# Minibinder variants against a DUF6378 domain-containing protein

The target is a DUF6378 domain-containing protein from Alphaproteobacteria.

Target sequence: MSAAGFLKRVAQVLEDRGAAYGDPKTQMEAIARRWSITLGTPVSAQQVALCMIDLKLARLAHDPNYADGPIDVIGYAALIPEIIRGPRS

Starting binder: SSAMERLKNYILQFANAKSDADEQRIIDELGSFLAEAFRALEQMAGKATAAHILNVLENWFEKTEGGEFYAATIRRVKEILAN

Predicted starting complex, target first:
Amino acid sequence: MSAAGFLKRVAQVLEDRGAAYGDPKTQMEAIARRWSITLGTPVSAQQVALCMIDLKLARLAHDPNYADGPIDVIGYAALIPEIIRGPRS
Amino acid sequence: SSAMERLKNYILQFANAKSDADEQRIIDELGSFLAEAFRALEQMAGKATAAHILNVLENWFEKTEGGEFYAATIRRVKEILAN
């Protein structure tokens, strides 16, 4: 796959996730509320993001050809300051 | 989210870059943006965890056709965090 083709695929993946899931910060907060109940202990939205990174890394270790994994890791990492700070000013 | 829009915009800027200087500027800017993210990750989970994630990403992109922009960006992140 050419460099330009790969770059465009990554941009499309990010666009598709935005359309499918809406505001990722709101989604991470909703997951954190559910996991706090499930685990019986407070879970923060940034901890959800870190756990999602761990999930993607585990899958990548099993299947190195899982190309969406590294893209998702970057996306979850990039959300962390936004989650901690609130909406981008 | 604004973080996702910024990522998409940097990627598209690189795909449309007209010179090596523009490419390097975009790598530097995206590197700075992601360095903020990984510094927050260091504070949450420790430097060893952040370094491991960055190393996995860099290695994967170095082996991937078309991945050198991301590999170079990850190397820039690691350089920034070392300061």

All structures and binding effects here are computed predictions, not measurements.

## Binder helix 2 and its neighbours

Do E36A and L57F give better predicted affinity than the starting binder, the first parent sequence?

Prediction: No, far poorer affinity. In the parent sequence, binder Glu36 touches target Pro81 and forms a salt bridge with Arg85, while binder Leu57 rests against target Pro70, Val73 and Ile74. The edited binder cannot be placed reliably on the target, so contacts cannot explain the loss. Neither edit is kept.

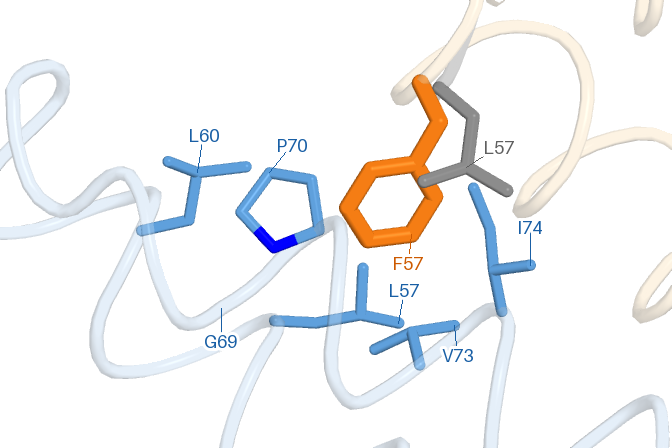
L57F with target Pro70, Val73 and Ile74, showing the old side chain in gray, the new one in orange and target residues in blue. These views use one predicted model apiece and draw its polar contacts as dashes; some don't hold up in repeat predictions, and the text doesn't count them.

Do S2D and M44Y reduce modelled binding?

Prediction: Yes, sharply, and both are dropped. Binder Ser2 makes a backbone hydrogen bond to target Glu82, whereas Asp2 only grazes it, perhaps because like charges repel. Binder Tyr44 keeps methionine's contact with target Gln46 but trades Leu50 and Ile80 for Ile84. The binder's Ala3 and Leu57 also lose target Leu79 and Ile74, respectively. Either edit could be responsible.

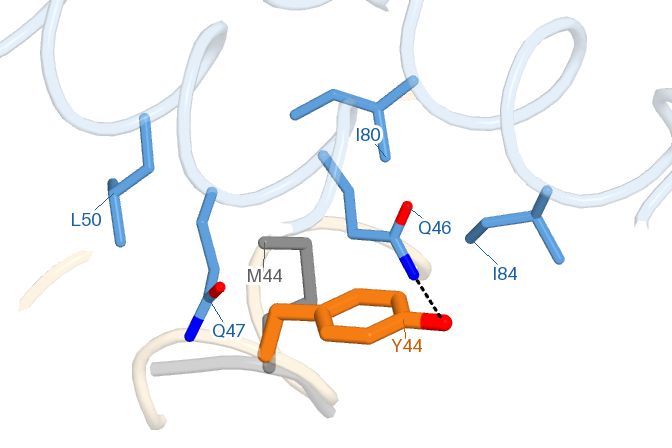
M44Y with target Gln46, Leu50, Ile80 and Ile84.

How do F38I and M44G affect recognition of the target?

Prediction: Recognition suffers greatly, so the parent sequence stays. Binder Phe38 lies against target Ala77, which Ile38 hardly reaches. Binder Gly44 loses target Ile80 and only skims Gln46 and Leu50. The binder's Ala40 and Ala45 pick up target Ile80 and Leu50, but such small groups probably cannot replace the lost hydrophobic bulk.

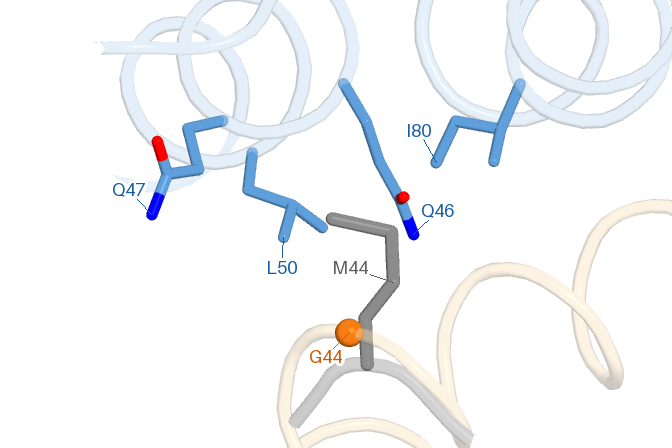
M44G with target Gln46, Gln47, Leu50 and Ile80.

Can E36W be regarded as beneficial for engaging the target?

Prediction: No, it is inconsequential and is not kept. Binder Trp36 still covers target Pro81 and exchanges the salt bridge to Arg85 for contact with Arg88. Binder Ala3 and Ala40 gain target Ala78 and Pro81, respectively. The salt bridge seems dispensable, at least when other contacts replace it.

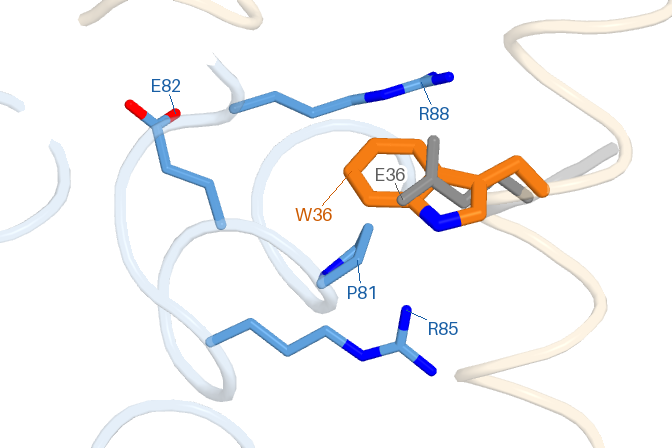
E36W with target Pro81, Glu82, Arg85 and Arg88.

Does F33L give better predicted affinity than the parent sequence has?

Prediction: No, poorer affinity, so binder Phe33 stays. Its ring sits against target Ala78, which leucine scarcely meets, and binder Ser1 also loses target Pro24. Because alanine projects so little from a helix, the binder may need a long side chain to reach it.

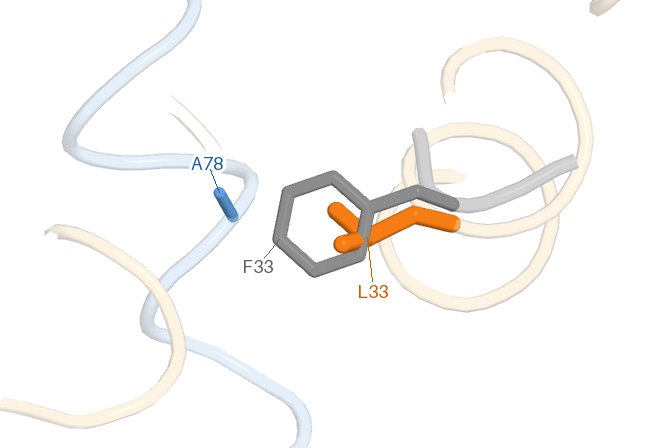
F33L with target Ala78.

## Around the target's N-terminal region and neighbouring helices

Does M4A reduce computed binding?

Prediction: Yes, it reduces it, and the edit is dropped. Binder Met4 lies over target Gly75 and Leu79, while Ala4 loses both and only brushes Leu14. Binder Ala3 gains target Ala78, apparently too little to compensate. Glycine leaves a hollow on a helix surface, which flexible methionine plausibly fills.

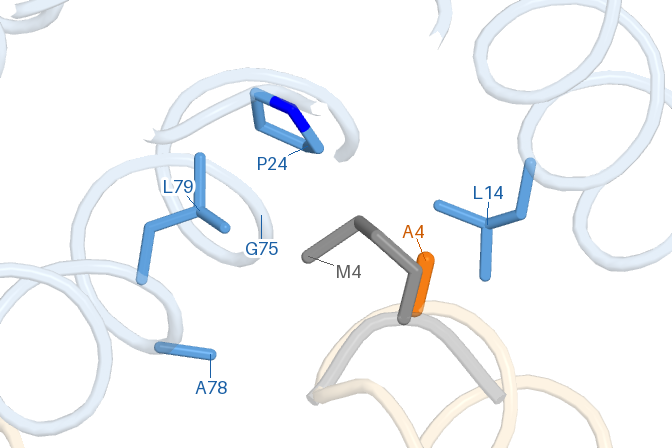
M4A with target Leu14, Gly75, Ala78 and Leu79.

What does E65Y do to recognition of the target?

Prediction: Recognition looks essentially the same, and Glu65 stays in the binder's loop. Both residues touch target Met1 and hydrogen-bond to its backbone. Tyrosine also reaches target Ser2, but extra contact with a potentially mobile chain end may be worth little.

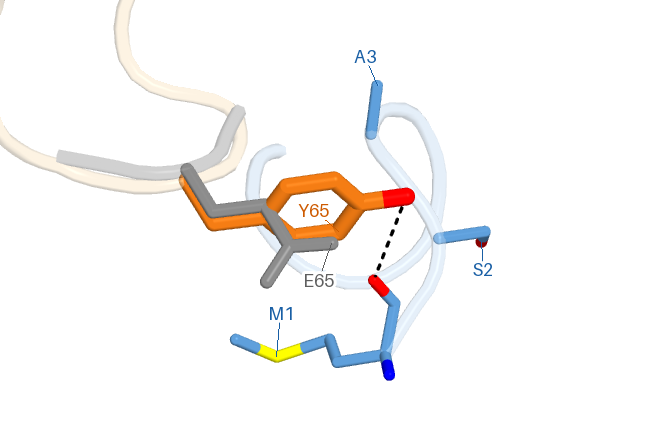
E65Y with target Met1, Ser2 and Ala3.

Can F14G and L41I together be considered beneficial for engagement?

Prediction: Yes, they are beneficial, and this design becomes the parent sequence. Binder Phe14 touches target Leu7, whereas Gly14 has no lasting partner. Binder Ile41 meets target Leu50 and Ile80 just as leucine does, and binder Ala37 gains target Ala77. Removing a ring or shifting a side-chain branch might let the helices settle closer, but neither edit can be credited alone.

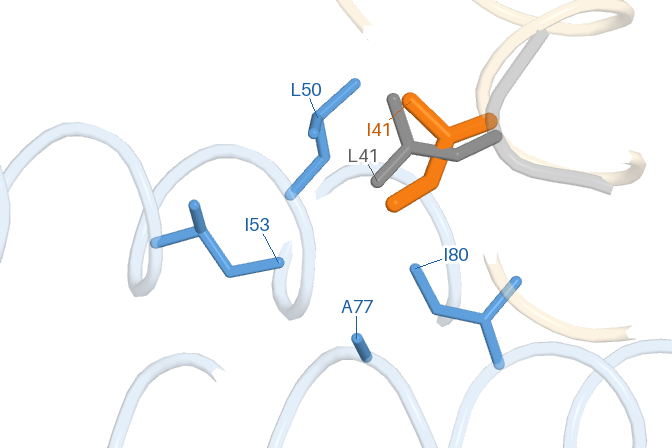
L41I with target Leu50, Ile53, Ala77 and Ile80.

Does Y70I improve on the predicted affinity of this new parent sequence?

Prediction: Yes, affinity is better, and Y70I is carried forward with F14G and L41I. Binder Ile70 keeps tyrosine's contacts with target Leu7 and Val10 but gives up Phe6, as does binder Trp60. Meanwhile, binder Met4 gains target Leu14, and binder Ala15 gains target Lys8. A compact hydrophobic side chain may let the target's first helix sit more snugly along binder helix 1.

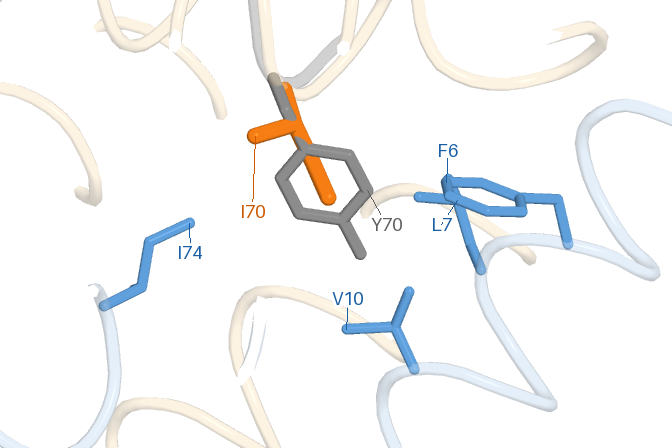
Y70I with target Phe6, Leu7, Val10 and Ile74.

## Binder helix 3 and the binder's N-terminus

Do S1R and L57W reduce modelled binding?

Prediction: Yes, severely, and neither is kept. Binder Ser1 touches target Pro24 and hydrogen-bonds to Glu82, while Arg1 makes no persistent contact. Binder Trp57 retains target Pro70, Val73 and Ile74 and adds a hydrogen bond to the Pro70 backbone. Despite some new packing elsewhere, binder Ser2 loses its bond to target Glu82, and binder Ala3 loses target Leu79. The binder's N-terminus appears dislodged, whether by arginine directly or by tryptophan's bulk shifting the fit.

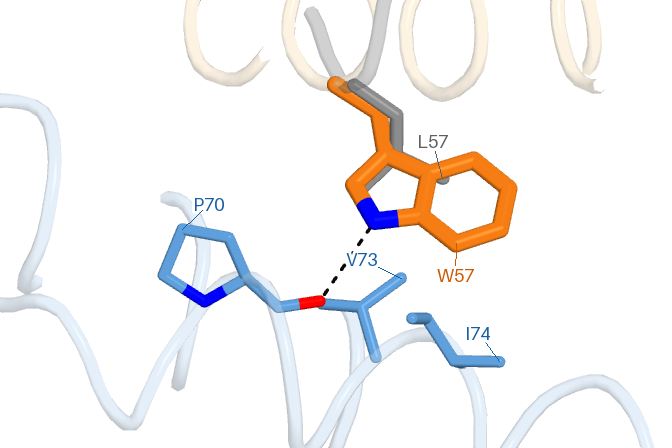
L57W with target Pro70, Val73 and Ile74.

How does W60F affect the binder's recognition of the target?

Prediction: Recognition is about unchanged, and the parent sequence stays. Binder Phe60 keeps the contacts with target Leu60, Ala67 and Pro70 but lacks tryptophan's ring NH and loses the hydrogen bond to the target's Pro64 backbone. This suggests that the ring's packing matters more than that bond.

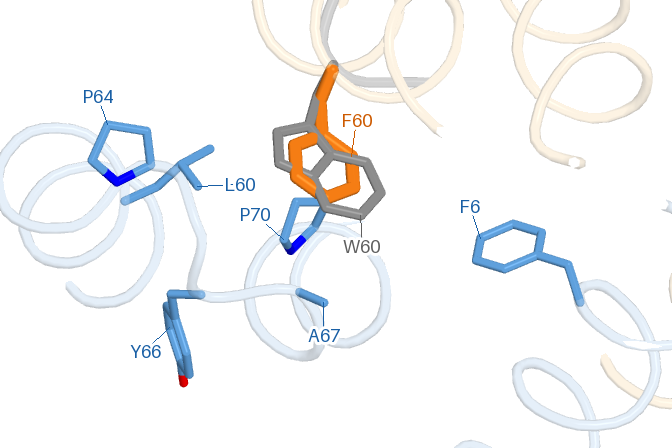
W60F with target Leu60, Pro64, Ala67 and Pro70.

## Binder helices 1 and 2 and the loop after helix 3

Are L7Y and E65D beneficial for engaging the target?

Prediction: No, the pair is inconsequential and is not carried forward. Binder Tyr7 keeps leucine's contacts with target Leu14 and Ile74, adds Gly75 and hydrogen-bonds to the Ile71 backbone. Binder Asp65 holds target Met1 as glutamate does. Target Leu14 swaps binder Met4 for Lys8, and target Ile80 gains binder Met44. The contacts do not explain why these additions bring no benefit.

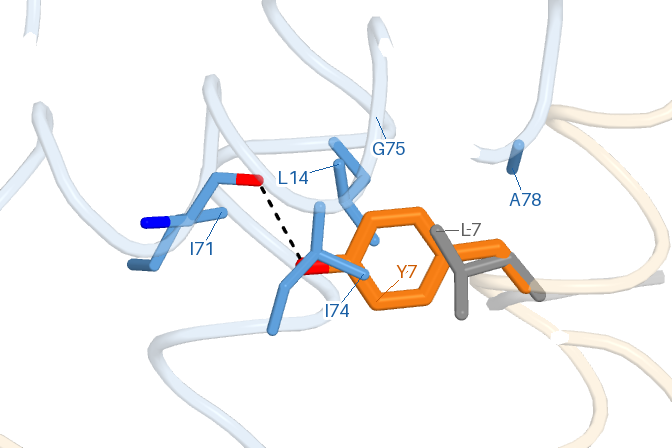
L7Y with target Leu14, Ile71, Ile74 and Gly75.

Do K8W and A37W give better predicted affinity than the parent sequence?

Prediction: No, much poorer affinity, and both are dropped. Binder Trp8 still touches target Ala11 and Glu15 and adds Leu14, but forfeits lysine's salt bridge to Glu15. Binder Trp37 adds target Ala78 to alanine's contacts with Ala77 and Pro81. The binder's Ser1, Ser2 and Ala3 lose their respective interactions with target Pro24, Glu82 and Leu79. The lost charge pair, large rings wedging the helices apart, or both could be the cause.

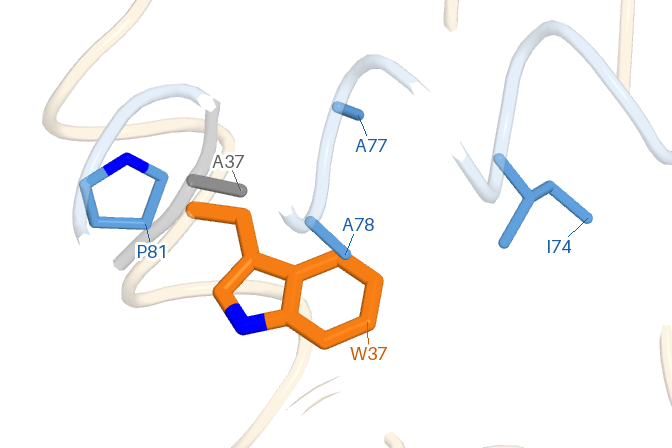
A37W with target Ile74, Ala77, Ala78 and Pro81.

Does L7M reduce computed binding?

Prediction: No, binding holds, though the parent sequence keeps Leu7. Binder Met7 preserves the contacts with target Leu14 and Ile74 and extends to Ala78. Taken with the tyrosine design, this suggests a position that accepts several sizeable side chains without rewarding extra reach.

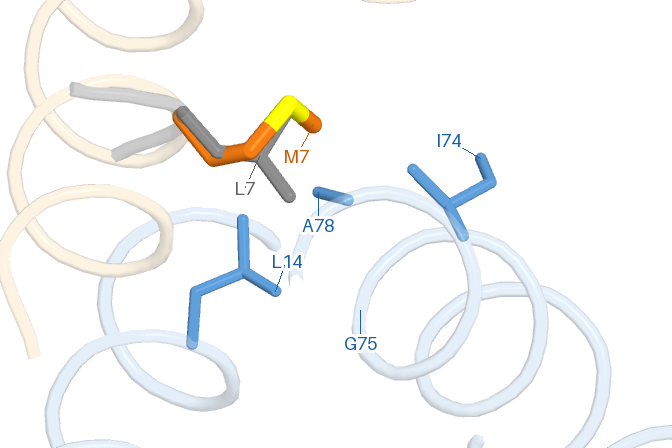
L7M with target Leu14, Ile74, Gly75 and Ala78.

What effect does I11V have on recognition?

Prediction: Recognition looks much the same, and binder Ile11 stays. Valine is a carbon smaller but similarly branched, and it meets the same target residues, Leu7, Val10 and Ala11. Isoleucine's extra carbon seems to add little.

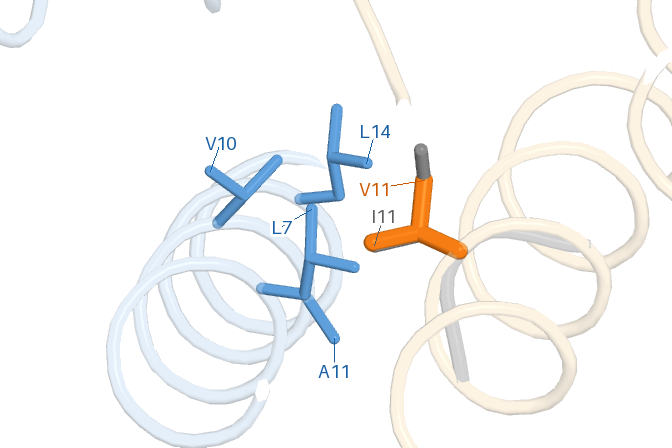
I11V with target Leu7, Val10, Ala11 and Leu14.

Can F38Y be regarded as beneficial for engagement?

Prediction: No, it makes little difference and is not kept. Either ring at binder position 38 rests on target Ala77, and the added hydroxyl finds no hydrogen-bond partner on the target. The shared ring probably does the work.

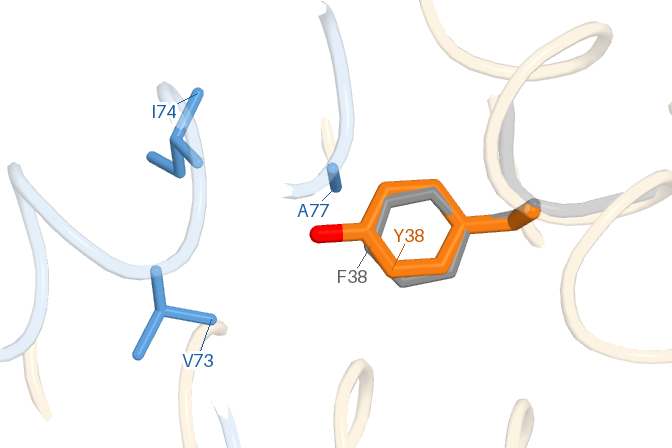
F38Y with target Val73, Ile74 and Ala77.

## The whole interface

The best design of the series carries F14G, L41I and Y70I, and its predicted binding is far better than the starting binder's.

Final binder: SSAMERLKNYILQGANAKSDADEQRIIDELGSFLAEAFRAIEQMAGKATAAHILNVLENWFEKTEGGEFIAATIRRVKEILAN

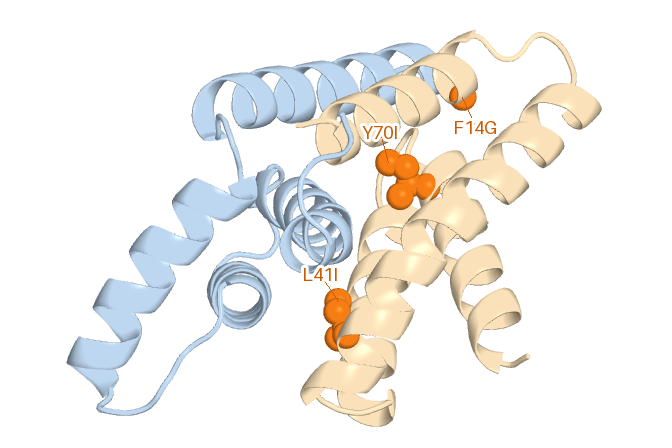
The whole final complex, with the target in pale blue, the binder in pale orange and side chains that differ from the start as orange spheres.

What does this target want from a binder?

The predictions favor a closely fitted hydrophobic face. Single edits make the clearest case for the binder's long Met4 over target Gly75 and Leu79, its aromatic Phe33 on target Ala78, and its compact Ile70 against target Leu7 and Val10. Binder Gly14 and Ile41 are favored as a pair. Paired edits also suggest, less firmly, keeping the binder's small Ala37, a ring at 38, flexible Met44 and aliphatic Leu57.

Among polar contacts, the predictions appear to favor the binder's N-terminus hydrogen-bonded to target Glu82, and binder Lys8 paired with target Glu15. Binder positions 7, 11, 36, 60 and 65 tolerate the replacements tried.

The predictions argue against shrinking binder Met4 or Phe33, and against adding bulk merely to gain contacts, especially when the binder's N-terminus loses its hold in return.